Target, the NTP pyrophosphohydrolase MazG-like domain-containing protein from the Terrabacteria group: MGKADELAFPNAMRTIQDFQAFHRWLDEKNSFNTDIFLNMTLLSGEVGEVAQVLKKVHWLTESERTSGEPAIPIEEALAQNRENLGQELADCLAYIFKLANYTGVDLQEAYLQKMETNMHRTWKVSKQEDEPAK

Starting nanobody binder, numbered sequentially along the chain: QVQLQESGGGLVQAGGSLRLSCAASGNKYDLFLMGWYRQAPGKEREFVAAIVEGGSTNYADSVKGRFTISRDNAKNTVYLQMNSLKPEDTAVYYCASAIGDYWGQGTQVTVSS

Modelled complex:
Amino acid sequence: MGKADELAFPNAMRTIQDFQAFHRWLDEKNSFNTDIFLNMTLLSGEVGEVAQVLKKVHWLTESERTSGEPAIPIEEALAQNRENLGQELADCLAYIFKLANYTGVDLQEAYLQKMETNMHRTWKVSKQEDEPAK
Amino acid sequence: QVQLQESGGGLVQAGGSLRLSCAASGNKYDLFLMGWYRQAPGKEREFVAAIVEGGSTNYADSVKGRFTISRDNAKNTVYLQMNSLKPEDTAVYYCASAIGDYWGQGTQVTVSS
């Protein structure tokens, strides 16, 4: 039986469900460790990488930098770091898809249900958010 | 560990229709993304259509509106309905799965003018 040549069908994948299916395939192909507590730790690491990129963006925008270099507008600082930020955000998404797979969550259904709730939520931010810390 | 078997090719006049089938067996994870490529004589293999196990699809611009990909997950079978066929559609059509890891042997489609 012939082995398929390496060809990419990436443009067919559109939905959260499609990306979950992709990650099921990738996990099986690579025999990745599916331990949910390990994978949550790895996700937290990727969130930290996002924070490091945004810290660099913030540093570039400071009006008085310790390096002596002039501050740049936030739009320019973001543009300089957009590729790295995208990579780190994509890593966060990958772990979220993997965790949904390992825990049996249909993430597309869960996300849509949650957002439907949020769209109809009545926000009493000043009243409820101003209550003393409990 | 995936086997793909195409069928349904043949000779058809321009404007006609054909329906290709690809029966698949093997690891279900390797079947999450399936589709069709084609190769005309003297040309490079080109993408035709793909379908994800959840139903999402993509088509090459040259076949949009004329070809429809579908799948029956219970039968592990993918179909390509080809309508309004043109001589330019003449090629060997290959079923593929995963991200191109597995291929069938191909089925010849010949569209006569």

All structures and outcomes here come from computation rather than measurement.

## Variant 1

Problem: Would you expect V52T and A96I to help this binder engage the target?

Solution: Yes, they are predicted to help. In CDR2, Thr52 keeps valine's packing against the target's Ala12, Met13 and Asp18, while its hydroxyl adds a hydrogen bond to Asp18. In CDR3, the longer Ile96 packs against the target's Phe9, which alanine only grazes. Either mutation could be responsible, and both enter the parent sequence.

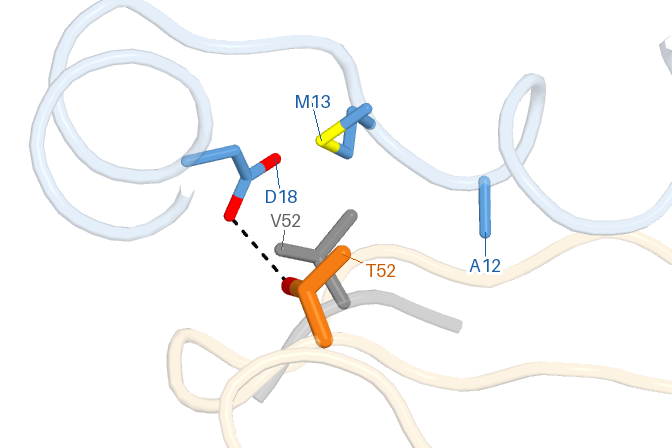
V52T beside the target's Ala12, Met13 and Asp18, with the old side chain gray, the new one orange and target residues blue. In every panel, a dashed line is a polar contact in that particular model; the text follows the consensus of the predictions, so the two can differ.

## Variant 2

Problem: How does Y29T affect the binder's recognition of the target?

Solution: Predicted recognition improves. Tyr29 in CDR1 rests against the target's helical Arg24 and Glu28; threonine keeps both contacts and adds Trp25. A compact side chain may let the loop settle better against the helix. Y29T is carried forward.

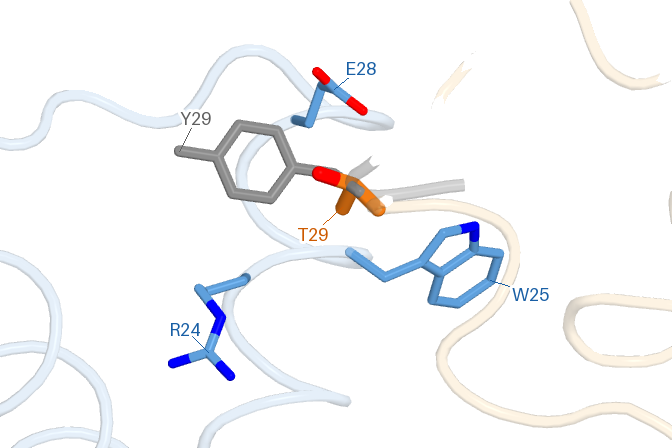
Y29T with the target's Arg24, Trp25 and Glu28.

## Variant 3

Problem: True or false: compared with the parent sequence, A98T changes predicted binding very little.

Solution: False; predicted binding deteriorates sharply. Ala98 in CDR3 packs against the target's Trp25, but threonine makes only glancing contact. The space beside that ring probably suits a methyl group better than a branched, polar side chain. Ala98 stays.

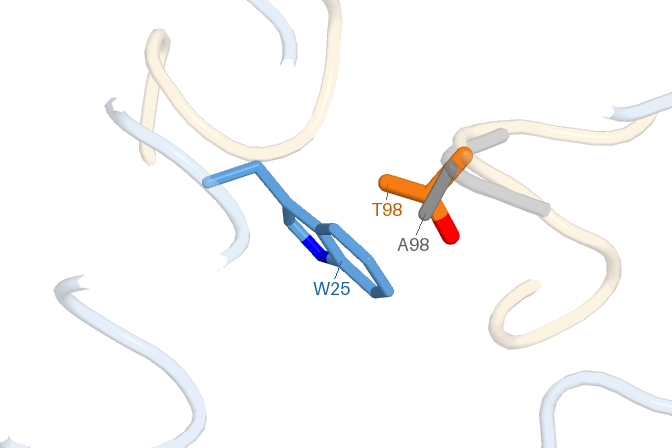
A98T beside the target's Trp25.

## Variant 4

Problem: Do T29Y, L33I, T52I and D101E leave the target bound more firmly?

Solution: No, far less firmly in the prediction, which yields no reliable pose. In CDR1, the mutations restore the less favored tyrosine and reshape the side chain against the target's Phe9. They also remove the CDR2 hydroxyl bonded to the target's Asp18 and lengthen the CDR3 acid paired with its Lys29. Their effects cannot be separated, and the variant is dropped.

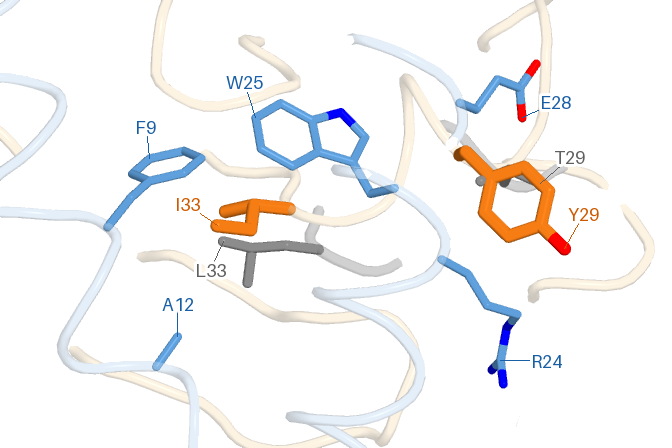
T29Y and L33I with the target's Phe9, Ala12, Arg24, Trp25 and Glu28.

## Variant 5

Problem: What does G100N do to the binder's predicted affinity?

Solution: Nothing meaningful; predicted affinity holds steady. Gly100 in CDR3 has no lasting contact with the target, and asparagine merely brushes its Phe9. The parent sequence is unchanged.

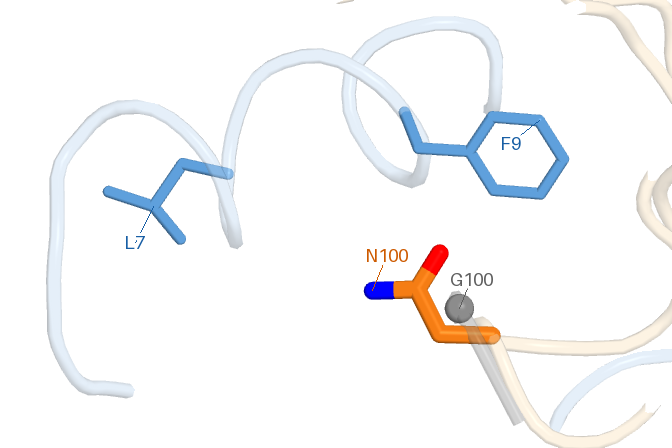
G100N near the target's Leu7 and Phe9.

## Variant 6

Problem: Would you expect G100E to help the binder engage the target?

Solution: No, predicted engagement seems unaffected. Glutamate only skims the target's Asp5 and Glu6. Since even a like charge is tolerated near these acids, this CDR3 position probably lies at the interface's fringe. Gly100 remains.

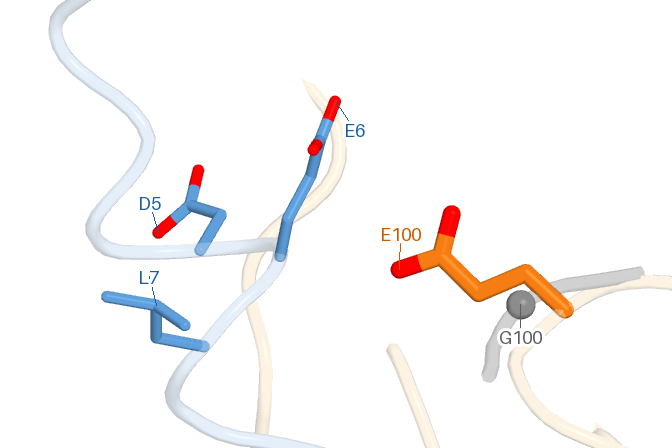
G100E near the target's Asp5, Glu6 and Leu7.

## Variant 7

Problem: What effect do N27H and A98V have on recognition of the target?

Solution: Predicted recognition suffers greatly, and no dependable pose emerges. Histidine replaces the CDR1 asparagine that hydrogen-bonds to the target's Glu28, while valine adds branching beside its Trp25. Crowding at binder position 98 would fit the A98T result, but N27H may also contribute. Neither is kept.

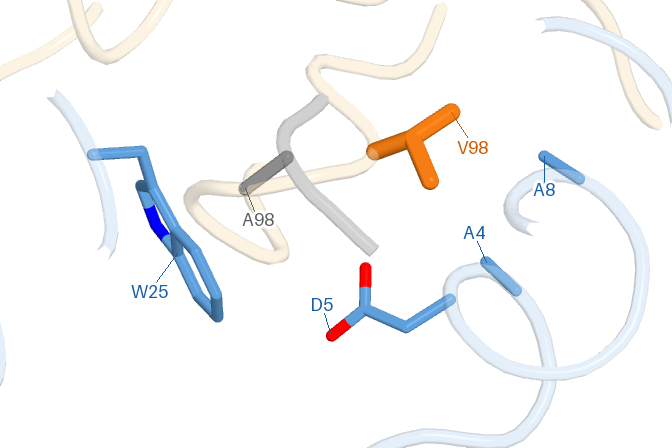
A98V with the target's Ala4, Asp5, Ala8 and Trp25.

## Variant 8

Problem: True or false: D30I makes little difference to predicted binding.

Solution: False; predicted binding deteriorates. Asp30 in CDR1 hydrogen-bonds to the target's Trp25, despite lying near the like-charged Glu28. Isoleucine cannot form that bond and hardly reaches the ring, while contacts elsewhere rearrange. The bond seems worth the repulsion, and Asp30 stays.

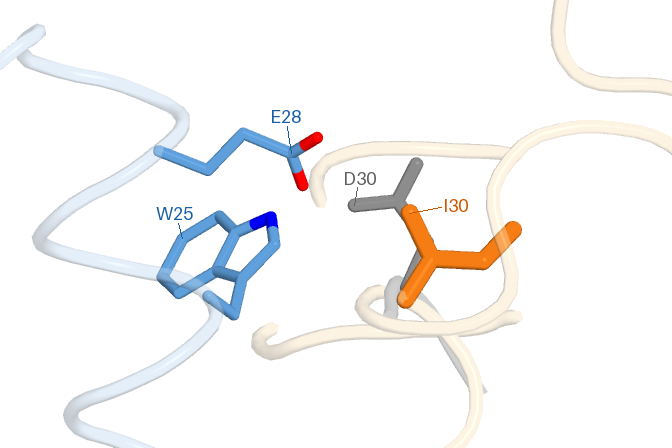
D30I with the target's Trp25 and Glu28.

## Variant 9

Problem: Does T52A leave the target bound more firmly than the parent sequence does?

Solution: No, less firmly according to the prediction. Alanine still packs against the target's Met13 and Asp18, but loses the Ala12 contact and the hydrogen bond to Asp18. This suggests that threonine's shape, its hydroxyl or both matter in CDR2. Thr52 is retained.

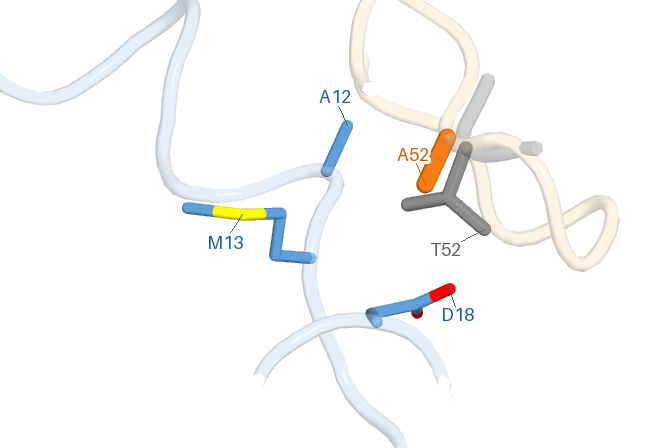
T52A with the target's Ala12, Met13 and Asp18.

## Variant 10

Problem: What do G54N and I99A do to predicted affinity?

Solution: Together, nothing appreciable in the prediction. In CDR2, Asn54 turns glycine's faint contacts into packing on the target's Gln17 and a hydrogen bond to Asp18. In CDR3, Ala99 gives up most of isoleucine's contact with the target's Phe9 and Trp25. Gain and loss may cancel, and neither mutation is adopted.

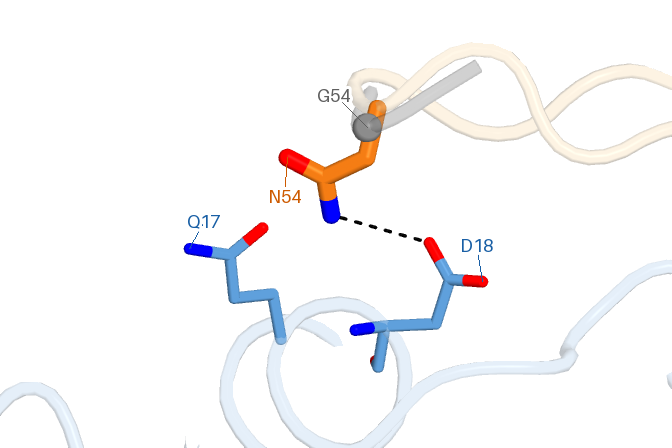
G54N with the target's Gln17 and Asp18.

## Variant 11

Problem: Would you expect T52E and S56F to help engagement?

Solution: No, they should hinder it severely, and the prediction finds no trustworthy pose. Both CDR2 hydroxyls that hydrogen-bond to the target's Asp18 disappear. An acid and a bulky ring in their place could repel and crowd that aspartate. The parent sequence stands.

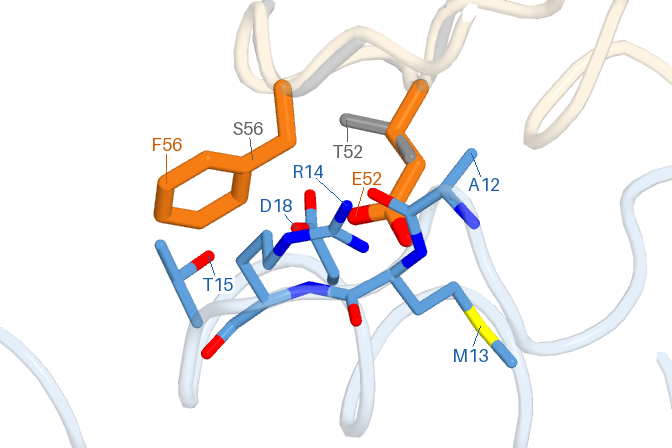
T52E and S56F laid onto the earlier design's pose, with the target's Ala12, Met13, Arg14, Thr15 and Asp18.

## Variant 12

Problem: How does T29F affect recognition of the target?

Solution: Predicted recognition suffers badly. Phenylalanine touches the same target residues as threonine, Arg24, Trp25 and Glu28, so the contacts do not explain the drop. With tyrosine also less favored, this CDR1 position appears to prefer a small side chain to a ring. Thr29 stays.

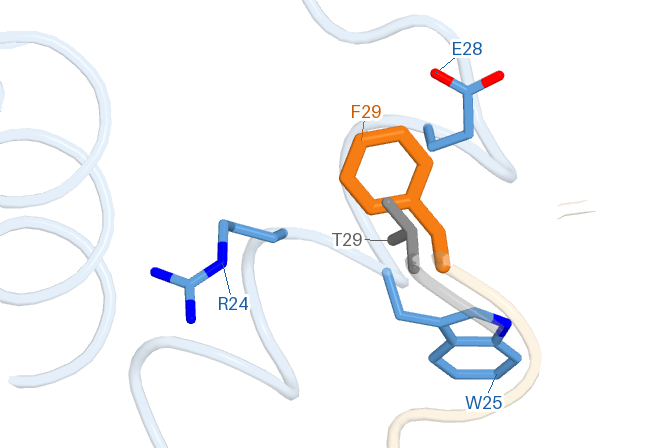
T29F with the target's Arg24, Trp25 and Glu28.

## Variant 13

Problem: True or false: E53S changes predicted binding very little.

Solution: True, as modelled. In this parent sequence, Glu53 in CDR2 only grazes the target's Ala21 and Arg24, and serine just grazes Ala21. There seems to be little to lose by shortening it. Glu53 remains.

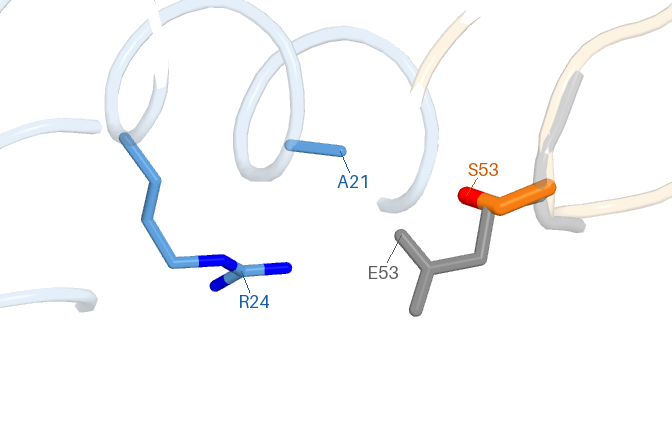
E53S near the target's Ala21 and Arg24.

## Variant 14

Problem: Does I99M leave the target bound more firmly?

Solution: Yes, more firmly in the prediction. Ile99 in CDR3 packs against the target's Phe9 and Trp25, whereas methionine reaches Pro10, Phe22 and Trp25. Its flexible, unbranched chain probably fits this hydrophobic patch better. The binder's Thr57 also gains a backbone hydrogen bond to the target's Arg14. I99M joins the parent sequence.

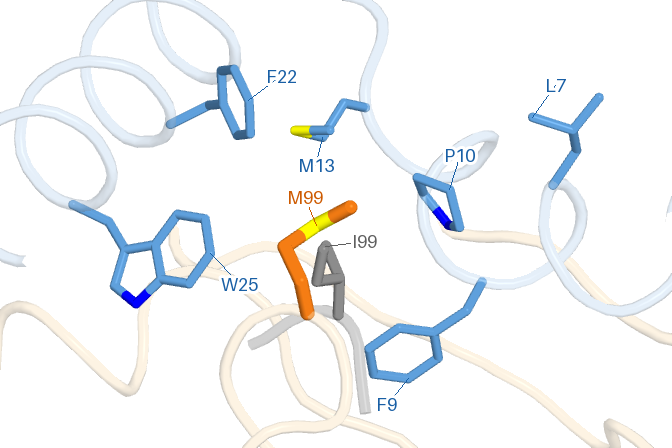
I99M among the target's Leu7, Phe9, Pro10, Met13, Phe22 and Trp25.

## Variant 15

Problem: What does D101G do to predicted affinity?

Solution: It lowers predicted affinity greatly. Glycine removes the CDR3 salt bridge to the target's Lys29. The binder's Asp30 picks up that lysine, but Ala98 loses the target's Trp25 and Met99 loses its Pro10. Asp101 likely holds the loop in place, and it is kept.

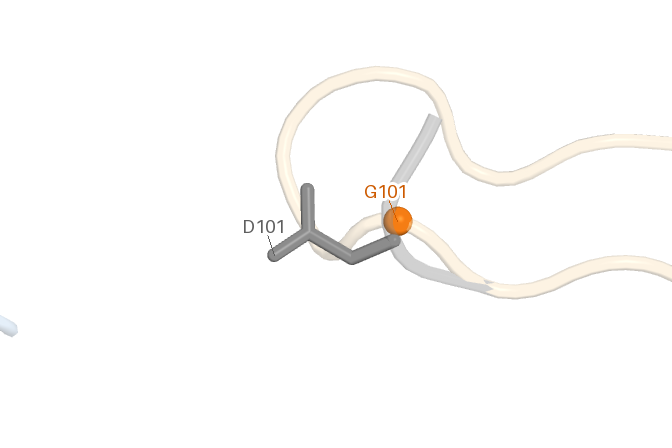
D101G, with the old binder laid onto the new pose and no target residue close enough to draw.

## Variant 16

Problem: Would you expect L33I, G54V, T57Y and N58D to help engagement?

Solution: Yes, they are predicted to help. In CDR2, Asp58 trades asparagine's hydrogen bond to the target's Ala8 backbone for a salt bridge with Arg14. Tyr57 keeps the backbone bond to Arg14, and Val54, like glycine, makes only light contact. In CDR1, Ile33 preserves leucine's packing on the target's Phe9.

The binder's Met99 also gains packing on the target's Leu7 and a backbone hydrogen bond with Ala8. The new charge pair is a plausible contributor, but no mutation is tested alone. All four are carried forward.

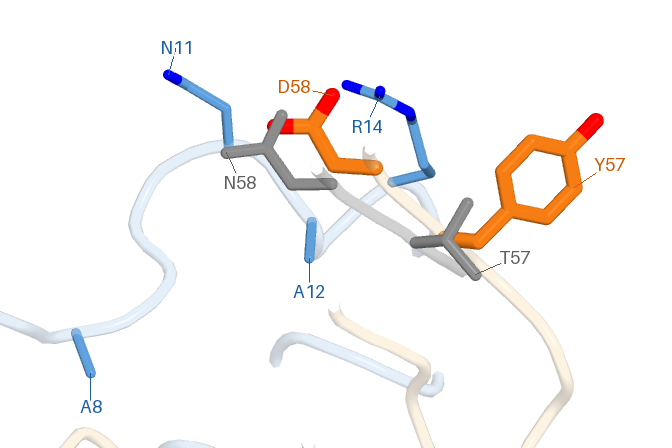
N58D and T57Y with the target's Ala8, Asn11, Ala12 and Arg14.

## Variant 17

Problem: What effect does E53W have on recognition of the target?

Solution: Predicted recognition suffers heavily, with no credible pose. In the current parent sequence, Glu53 forms a salt bridge with the target's Arg24. Since serine is tolerated in an earlier parent, tryptophan's bulk may matter more than the lost charge. Glu53 stays.

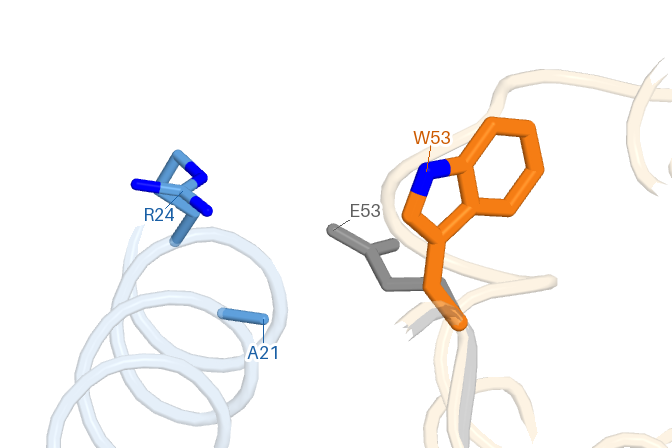
E53W laid onto the earlier design's pose, with the target's Ala21 and Arg24.

## Variant 18

Problem: True or false: N27R, S56D, D58V and A98Y together change predicted binding very little.

Solution: False; predicted binding deteriorates steeply, and the pose becomes uncertain. Arg27 replaces CDR1's hydrogen-bond partner for the target's Glu28. In CDR2, Asp56 puts an acid beside the target's Asp18, and Val58 cannot pair with its Arg14. In CDR3, Tyr98 may crowd the target's Trp25. Any of these could contribute, and none is adopted.

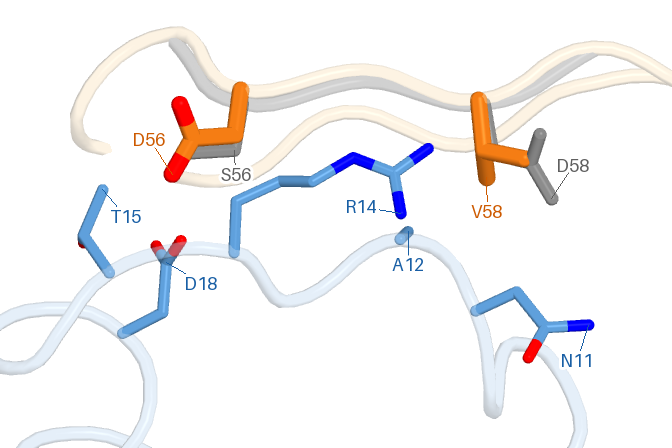
S56D and D58V laid onto the earlier design's pose, with the target's Asn11, Ala12, Arg14, Thr15 and Asp18.

## What this target wants

Variant 16 is the best design overall, predicted to bind far better than the start: QVQLQESGGGLVQAGGSLRLSCAASGNKTDLFIMGWYRQAPGKEREFVAAITEVGSYDYADSVKGRFTISRDNAKNTVYLQMNSLKPEDTAVYYCISAMGDYWGQGTQVTVSS

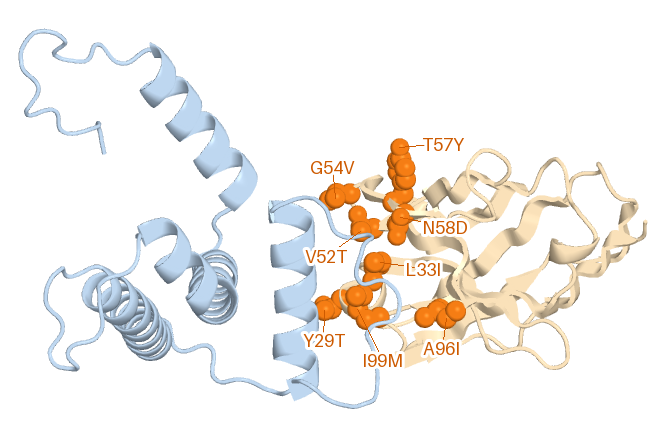
The final complex, with the target pale blue, the binder pale orange and side chains that differ from the start as orange spheres.

The predictions favor hydrophobic cover for the target's Phe9, supplied by the binder's Ile33, Tyr37, Phe47, Ala50 and Ile96. Flexible Met99 links this patch to the target's Phe22 and Trp25, where the binder's Phe32 also packs. Near Trp25, compact Thr29 and Ala98 are preferred, along with hydrogen-bonding Asp30.

Around this core, the favored design offers the hydroxyls of Thr52 and Ser56 to the target's Asp18, and Asn27 to its Glu28. Acids at binder positions 53, 58 and 101 meet the target's Arg24, Arg14 and Lys29 respectively, with the clearest evidence for Asp101. Binder position 100 appears tolerant.

The predictions disfavor aromatic rings at binder position 29, tryptophan at 53, enlarging Ala98, and removing the polar groups of Asp30, Thr52 or Asp101.